Engineer: The target is the enamine deaminase RidA from Actinomycetes: MTLQKTFDNPAAVPPPAGSFSHVVRLGLGGDDALLFVSGQVALDADGRVVGPADMRAQARHVMESLAAILAAHGGTLADVVNIRSFVTDMGLLAEYAEVRRGYFSGPPPSSTTVEVSRLFRDSALLEVEITAAVTGGQGA

The starting nanobody, numbered sequentially along its chain, is: EVQLVESGGGLVQPGRSLTLSCAASGFTVSTNVLGWYRQAPGKQRELVAAIWKEYINYADSVKGRFTISRDNAKNSIYLQMNSLRPEDTALYYCAATLDDTGKRYWGQGTQVTVSS

The predicted pose of the binder on its target:
Amino acid sequence: MTLQKTFDNPAAVPPPAGSFSHVVRLGLGGDDALLFVSGQVALDADGRVVGPADMRAQARHVMESLAAILAAHGGTLADVVNIRSFVTDMGLLAEYAEVRRGYFSGPPPSSTTVEVSRLFRDSALLEVEITAAVTGGQGA
Amino acid sequence: EVQLVESGGGLVQPGRSLTLSCAASGFTVSTNVLGWYRQAPGKQRELVAAIWKEYINYADSVKGRFTISRDNAKNSIYLQMNSLRPEDTALYYCAATLDDTGKRYWGQGTQVTVSS
Repeated sequence: MTLQKTFDNPAAVPPPAGSFSHVVRLGLGGDDALLFVSGQVALDADGRVVGPADMRAQARHVMESLAAILAAHGGTLADVVNIRSFVTDMGLLAEYAEVRRGYFSGPPPSSTTVEVSRLFRDSALLEVEITAAVTGGQGA
Repeated sequence: EVQLVESGGGLVQPGRSLTLSCAASGFTVSTNVLGWYRQAPGKQRELVAAIWKEYINYADSVKGRFTISRDNAKNSIYLQMNSLRPEDTALYYCAATLDDTGKRYWGQGTQVTVSS
């Protein structure tokens, strides 16, 4: 059995700003897969930061981008098993956490959150990277 | 109970068009992840097109030729397949992943055969 890898940049989000893929699908047999999703920053279609001083707006945009990438591969945020969050100001952590909580309804994923000196855009407050496990479902 | 019922498959000549339909029950198509998958003989099942909210994505091999759409009133999704090629021959499945649980459901599949 050959390990199946698919490198993809779903049209649902802006093209990557550099030399990386938004998502890599690693097949686990049948319809099961792991999805490795590159860190998402709240960028609009023109590459500008959404809500430059607004953690809640950036968090919503980031979570929507992650959900859209998963949906392009048949997944949802309910499939997330690991989440890594990079913030530029821990004083804004509560705002991010409140928004994030609204996007997860089942058991929460494993999680790391750290403060970093800066992200690749000066006004980016947040970057979020996930790994999701999508599984074969019910039916014939 | 969740059900997905595909229809619209058949035998068509290369270059022709076909529309697949998928009627969903037990959940609302407007709020969940829906997609069309296909499995050619001897190959892994692959995603063809996906729709969630206003976000639509296609496999590279079908971009510009296939269009996914959703009709919330009929609780259905469709796949318009234009400029069909022999390489599009496959069993086509409708699938849904429920946003709240992550559970995925498959239809029975509808065969599309593109042959001279």

Analyst: Every structure and outcome here is a computed prediction, not a measurement.

Engineer: If the binder's p.Thr101Ile variant were made, would it lose grip on the target?

Analyst: Yes, its predicted grip loosens sharply. Thr101, in CDR3, only grazes target Ala78, yet with isoleucine the binder has no reliable placement. So faint a contact doesn't explain the loss.

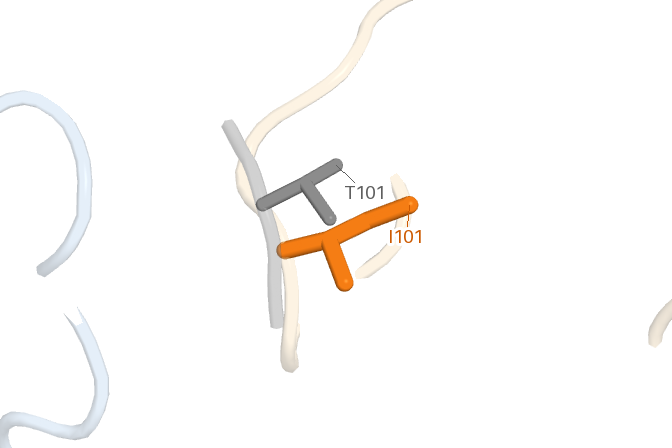
Close-up of p.Thr101Ile, with the old side chain gray and the new one orange; target residues, blue elsewhere, are too distant to be drawn. Here and below, any dashes link polar atoms that lie close in one sampled model; the discussion ignores those that don't recur across predictions.

Engineer: Should p.Thr97Ser + p.Tyr105Phe be considered a gain-of-binding variant?

Analyst: Yes, a large gain is predicted, and it becomes the parent. Both mutations lie in CDR3. Serine keeps threonine's hydrogen bond to the target's Gly74 backbone but gives up packing against Thr76. Phenylalanine only brushes target Gln138, where tyrosine packs. These lighter contacts don't explain the gain, and neither mutation can be credited alone.

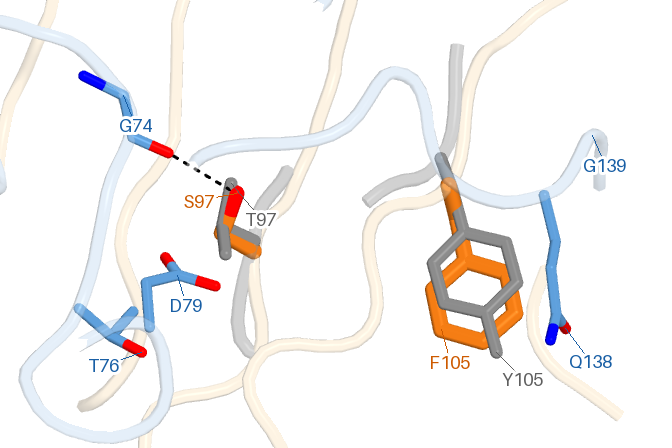
Close-up of p.Thr97Ser + p.Tyr105Phe with target Gly74, Thr76 and Gln138.

Engineer: What is the impact of p.Arg104Gln on binding strength?

Analyst: Predicted strength falls far below the new parent's. Arg104, in CDR3, hydrogen-bonds to the target's Gly74 backbone, rests against Gly136 and pairs backbone to backbone with Gln138. Glutamine yields no dependable complex, perhaps because it lacks arginine's reach across these loops.

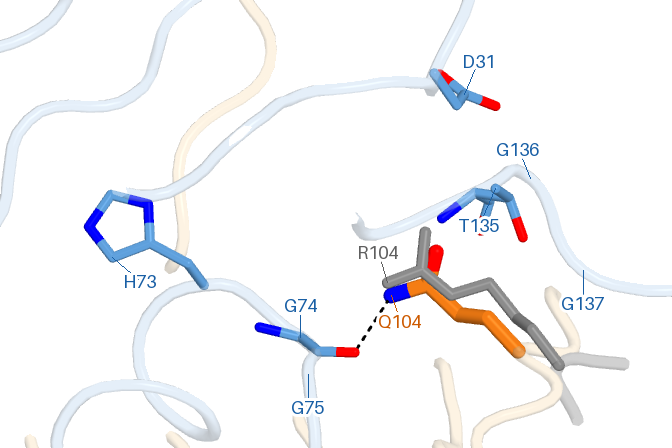
Close-up of p.Arg104Gln with target Asp31, Gly74 and Gly136.

Engineer: Does p.Tyr55Val + p.Arg104Asn hurt binding?

Analyst: Yes, it badly hurts modelled binding, leaving the docking uncertain. Valine removes the CDR2 ring that lies against target Ala12 and Ala68, while asparagine is probably too short to reach target Gly74. This step can't apportion the damage.

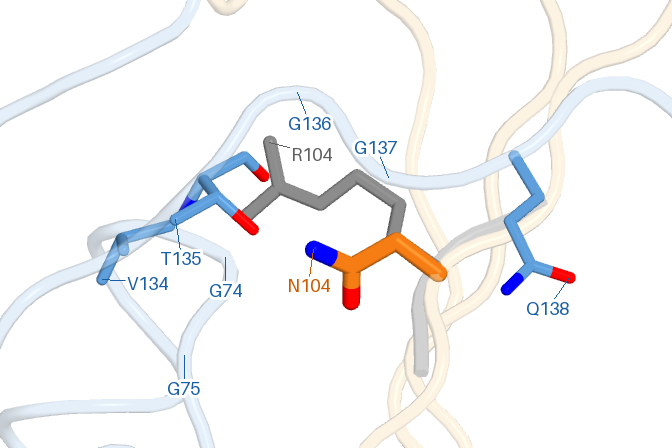
The p.Arg104Asn mutation, overlaid on the parent's pose, with target Gly74, Gly136 and Gln138.

Engineer: Would p.Arg104Ile loosen the binder's grip?

Analyst: Yes, the expected grip is much looser, with no trustworthy arrangement. Isoleucine's side chain can't donate a hydrogen bond to target Gly74. Since polar glutamine also fails, arginine's length or charge probably matters too.

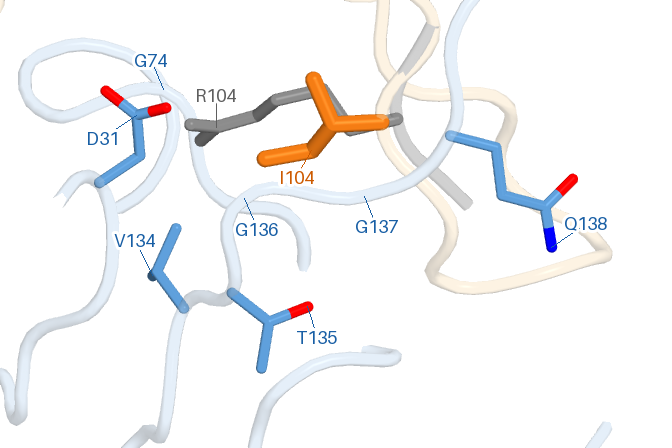
The p.Arg104Ile variant, overlaid on the parent's pose, with target Gly74, Gly136 and Gln138.

Engineer: Does p.Thr101Val count as a gain-of-binding variant?

Analyst: No, it is predicted to lose binding. Valine makes no steady contact where threonine grazes target Ala78. Binder Asp99 gains packing against target Thr76, but binder Asp100 loses its backbone hydrogen bond to target Ser105. Valine resembles threonine in shape, so this and the isoleucine result suggest the hydroxyl helps arrange CDR3.

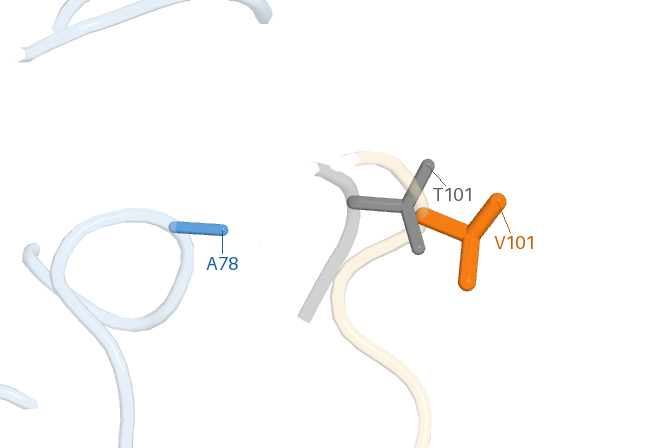
Close-up of p.Thr101Val with target Ala78.

Engineer: How does p.Trp52Lys affect binding strength?

Analyst: Computed strength drops steeply. Trp52, in CDR2, covers Ala67, Ala68 and Ala71 on a target helix. Those small methyl groups probably suit a broad ring better than a flexible, charged lysine, which leaves the complex unresolved.

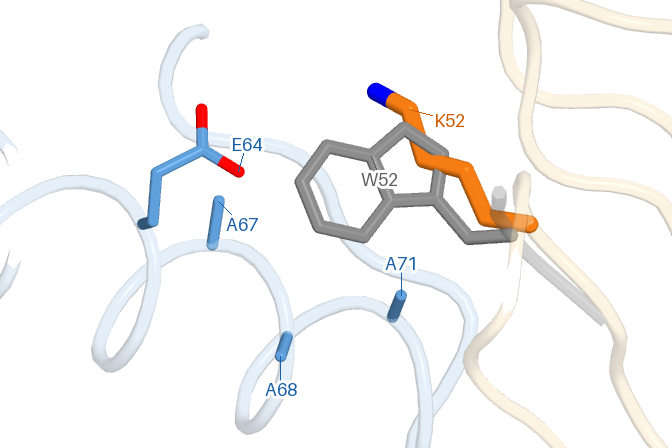
The p.Trp52Lys variant, overlaid on the parent's pose, with target Ala67, Ala68 and Ala71.

Engineer: Is binding hurt by p.Val33Tyr + p.Ala50Ile?

Analyst: Yes, predicted binding suffers greatly, and no convincing fit emerges. In the parent, CDR1's Val33 nestles against target Ala71, Gly74 and Thr76, while CDR2's Ala50 skims target Ala71 and Ala72. Both replacements add bulk, so either might crowd the end of the helix.

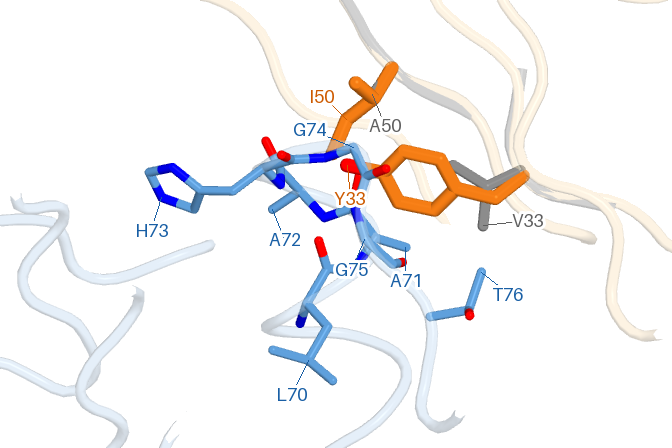
The p.Val33Tyr + p.Ala50Ile variant, overlaid on the parent's pose, with target Ala71, Ala72, Gly74 and Thr76.

Engineer: Should p.Ala50Glu be classed as gaining binding?

Analyst: No, a heavy loss is predicted, without a settled binding position. Alanine's light touch on target Ala71 and Ala72 needn't mean spare room. Glutamate would probably force both bulk and an unpartnered charge against them.

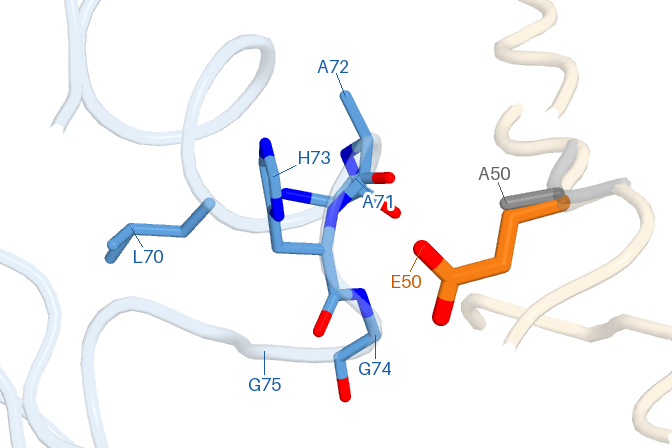
The p.Ala50Glu variant, overlaid on the parent's pose, with target Ala71, Ala72 and His73.

Engineer: If p.Asn57Leu were made, would it be a gain-of-binding variant?

Analyst: No, modelled binding is far weaker. Asn57, in CDR2, sits against target Pro10 and Ala72 and hydrogen-bonds to the Ala11 backbone. Leucine is similar in size but has no amide to make that bond, which may be why its placement is unreliable.

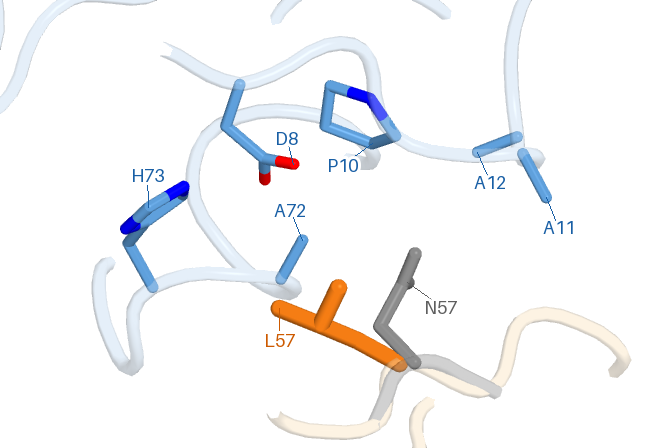
The p.Asn57Leu variant, overlaid on the parent's pose, with target Pro10, Ala11 and Ala72.

Engineer: Identify the impact of p.Trp52Arg on binding strength.

Analyst: Predicted strength decreases greatly. Arginine forms a salt bridge with target Glu64 and still meets Ala71, but loses tryptophan's packing against Ala67 and Ala68. The new charge pair apparently can't replace broad coverage of the helix.

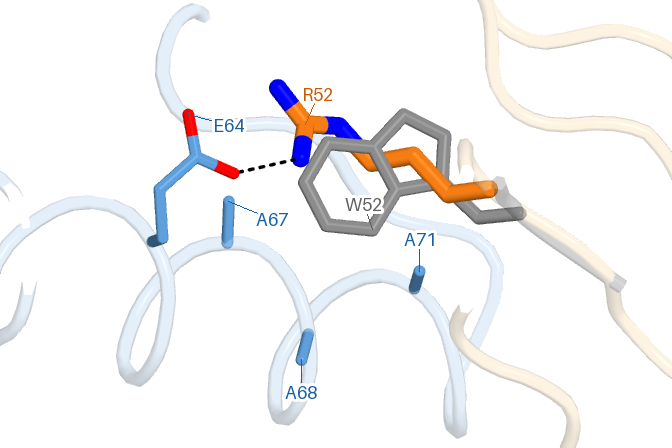
Close-up of p.Trp52Arg with target Glu64, Ala67, Ala68 and Ala71.

Engineer: Does p.Val33Met hurt binding?

Analyst: Yes, severely in the prediction, which finds no dependable docking. Methionine is still hydrophobic, but longer than valine. The spot by target Ala71, Gly74 and Thr76 seems to need a compact side chain, consistent with the earlier pair containing tyrosine.

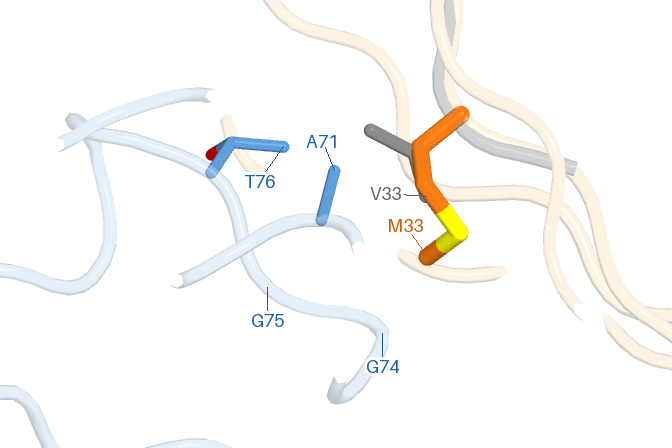
The p.Val33Met variant, overlaid on the parent's pose, with target Ala71, Gly74 and Thr76.

Engineer: Would a p.Asn57Ile variant lose grip?

Analyst: Yes, its computed grip is far looser and its position uncertain. Like leucine, isoleucine can't reproduce asparagine's hydrogen bond to target Ala11. Two nonpolar shapes failing suggests that polarity matters beside this target loop.

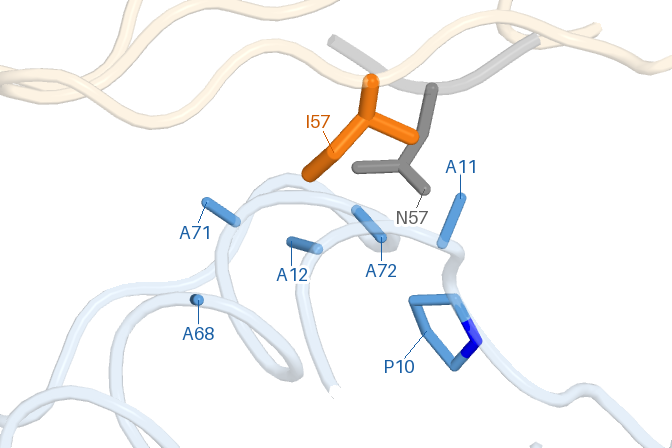
Close-up of p.Asn57Ile with target Pro10, Ala11, Ala12 and Ala72.

Engineer: Is p.Trp52Phe + p.Arg104Gln a gain-of-binding variant?

Analyst: No, it loses much of its predicted binding and has no reliable fit. Phenylalanine offers the target's helical alanines a smaller ring, and glutamine may fall short of target Gly74. Since p.Arg104Gln is very damaging alone, this step says little about phenylalanine.

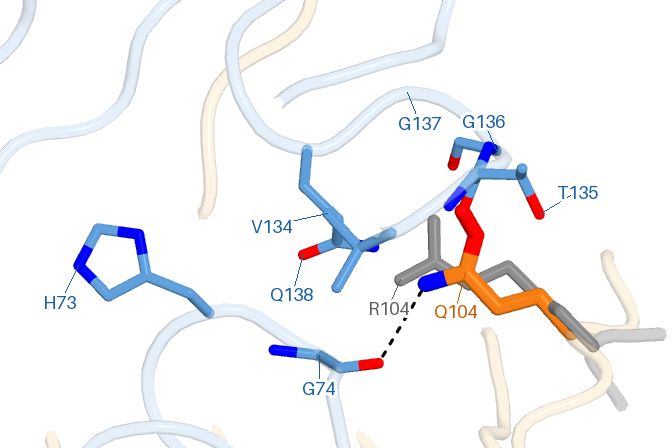
Close-up of p.Arg104Gln with target Gly74, Gly136 and Gln138.

Engineer: What does p.Arg104Asn + p.Phe105Tyr do to binding strength?

Analyst: Expected strength decreases sharply, with no clear bound arrangement. The pair removes the arginine spanning target Gly74 and Gly136 and restores the original tyrosine near target Gln138. Every variant lacking Arg104 fares badly, making that the likelier cause, though neither mutation is isolated.

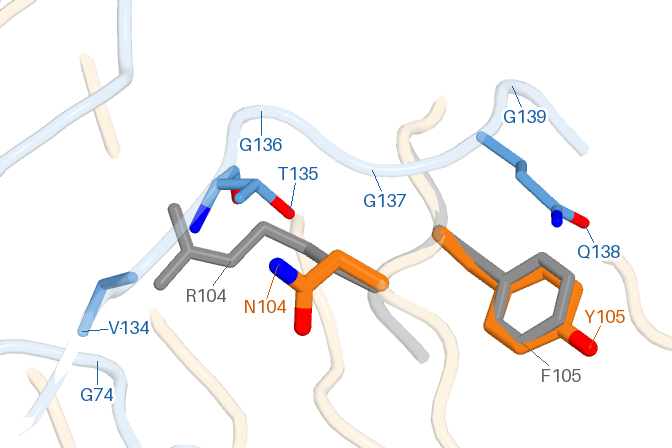
The p.Arg104Asn + p.Phe105Tyr variant, overlaid on the parent's pose, with target Gly74, Gly136 and Gln138.

Engineer: Does p.Asp99Tyr hurt binding?

Analyst: No, it greatly helps predicted binding, and this variant becomes the parent. Asp99, in CDR3, only brushes target Thr76 and Ala78, whereas tyrosine packs against Thr76. Elsewhere, binder Tyr55 gains packing and a hydrogen bond with target Glu64, although binder Glu54 now sits near that like charge. The ring's broader surface and the added CDR2 contacts plausibly outweigh the repulsion.

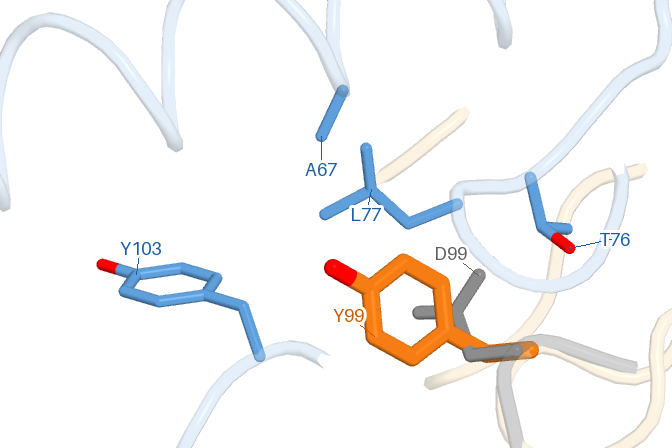
Close-up of p.Asp99Tyr with target Thr76, Leu77 and Tyr103.

Engineer: If p.Tyr55Ile were made, would the binder lose grip?

Analyst: Yes, its modelled grip is far looser than the new parent's. Isoleucine still lies against target Ala12 and Ala68 but loses the packing and hydrogen bond with Glu64. Binder Glu54's unfavorable approach to that residue also disappears, without rescuing the result. Tyrosine's reach and hydroxyl therefore appear valuable.

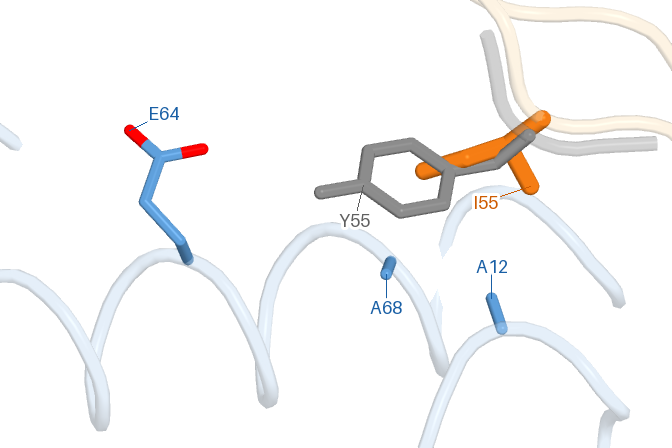
Close-up of p.Tyr55Ile with target Ala12, Glu64 and Ala68.

Engineer: Which design is best overall?

Analyst: The one carrying p.Thr97Ser + p.Asp99Tyr + p.Tyr105Phe, predicted to bind far better than the start, with a confidently modelled interface: EVQLVESGGGLVQPGRSLTLSCAASGFTVSTNVLGWYRQAPGKQRELVAAIWKEYINYADSVKGRFTISRDNAKNSIYLQMNSLRPEDTALYYCAASLYDTGKRFWGQGTQVTVSS

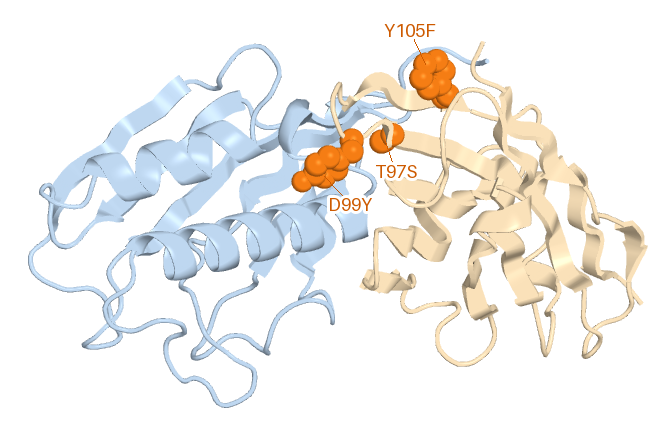
The whole final complex, with the target pale blue, the binder pale orange and side chains that differ from the start as orange spheres.

Engineer: What does this target want from a binder?

Analyst: Along its alanine-rich helix, the predictions favor the binder's broad Trp52 ring, Tyr55 reaching target Glu64, compact Val33 and Ala50, and polar Asn57, though that residue ends up packing only against target Ala72. Binder Lys53 and framework Arg45 form salt bridges with target Glu64 and Asp31, while framework Leu47 and Trp106 rest against target His73 and Asp31, respectively; no step tests these.

Against the target's loops, they favor long, charged Arg104 and aromatic Tyr99, supported by Thr101, with Ser97 and Phe105 favored as a pair. They disfavor extra bulk at binder positions 33 and 50, positive charge at 52, aliphatic replacements at 55, 57 and 101, and every substitute tried for Arg104.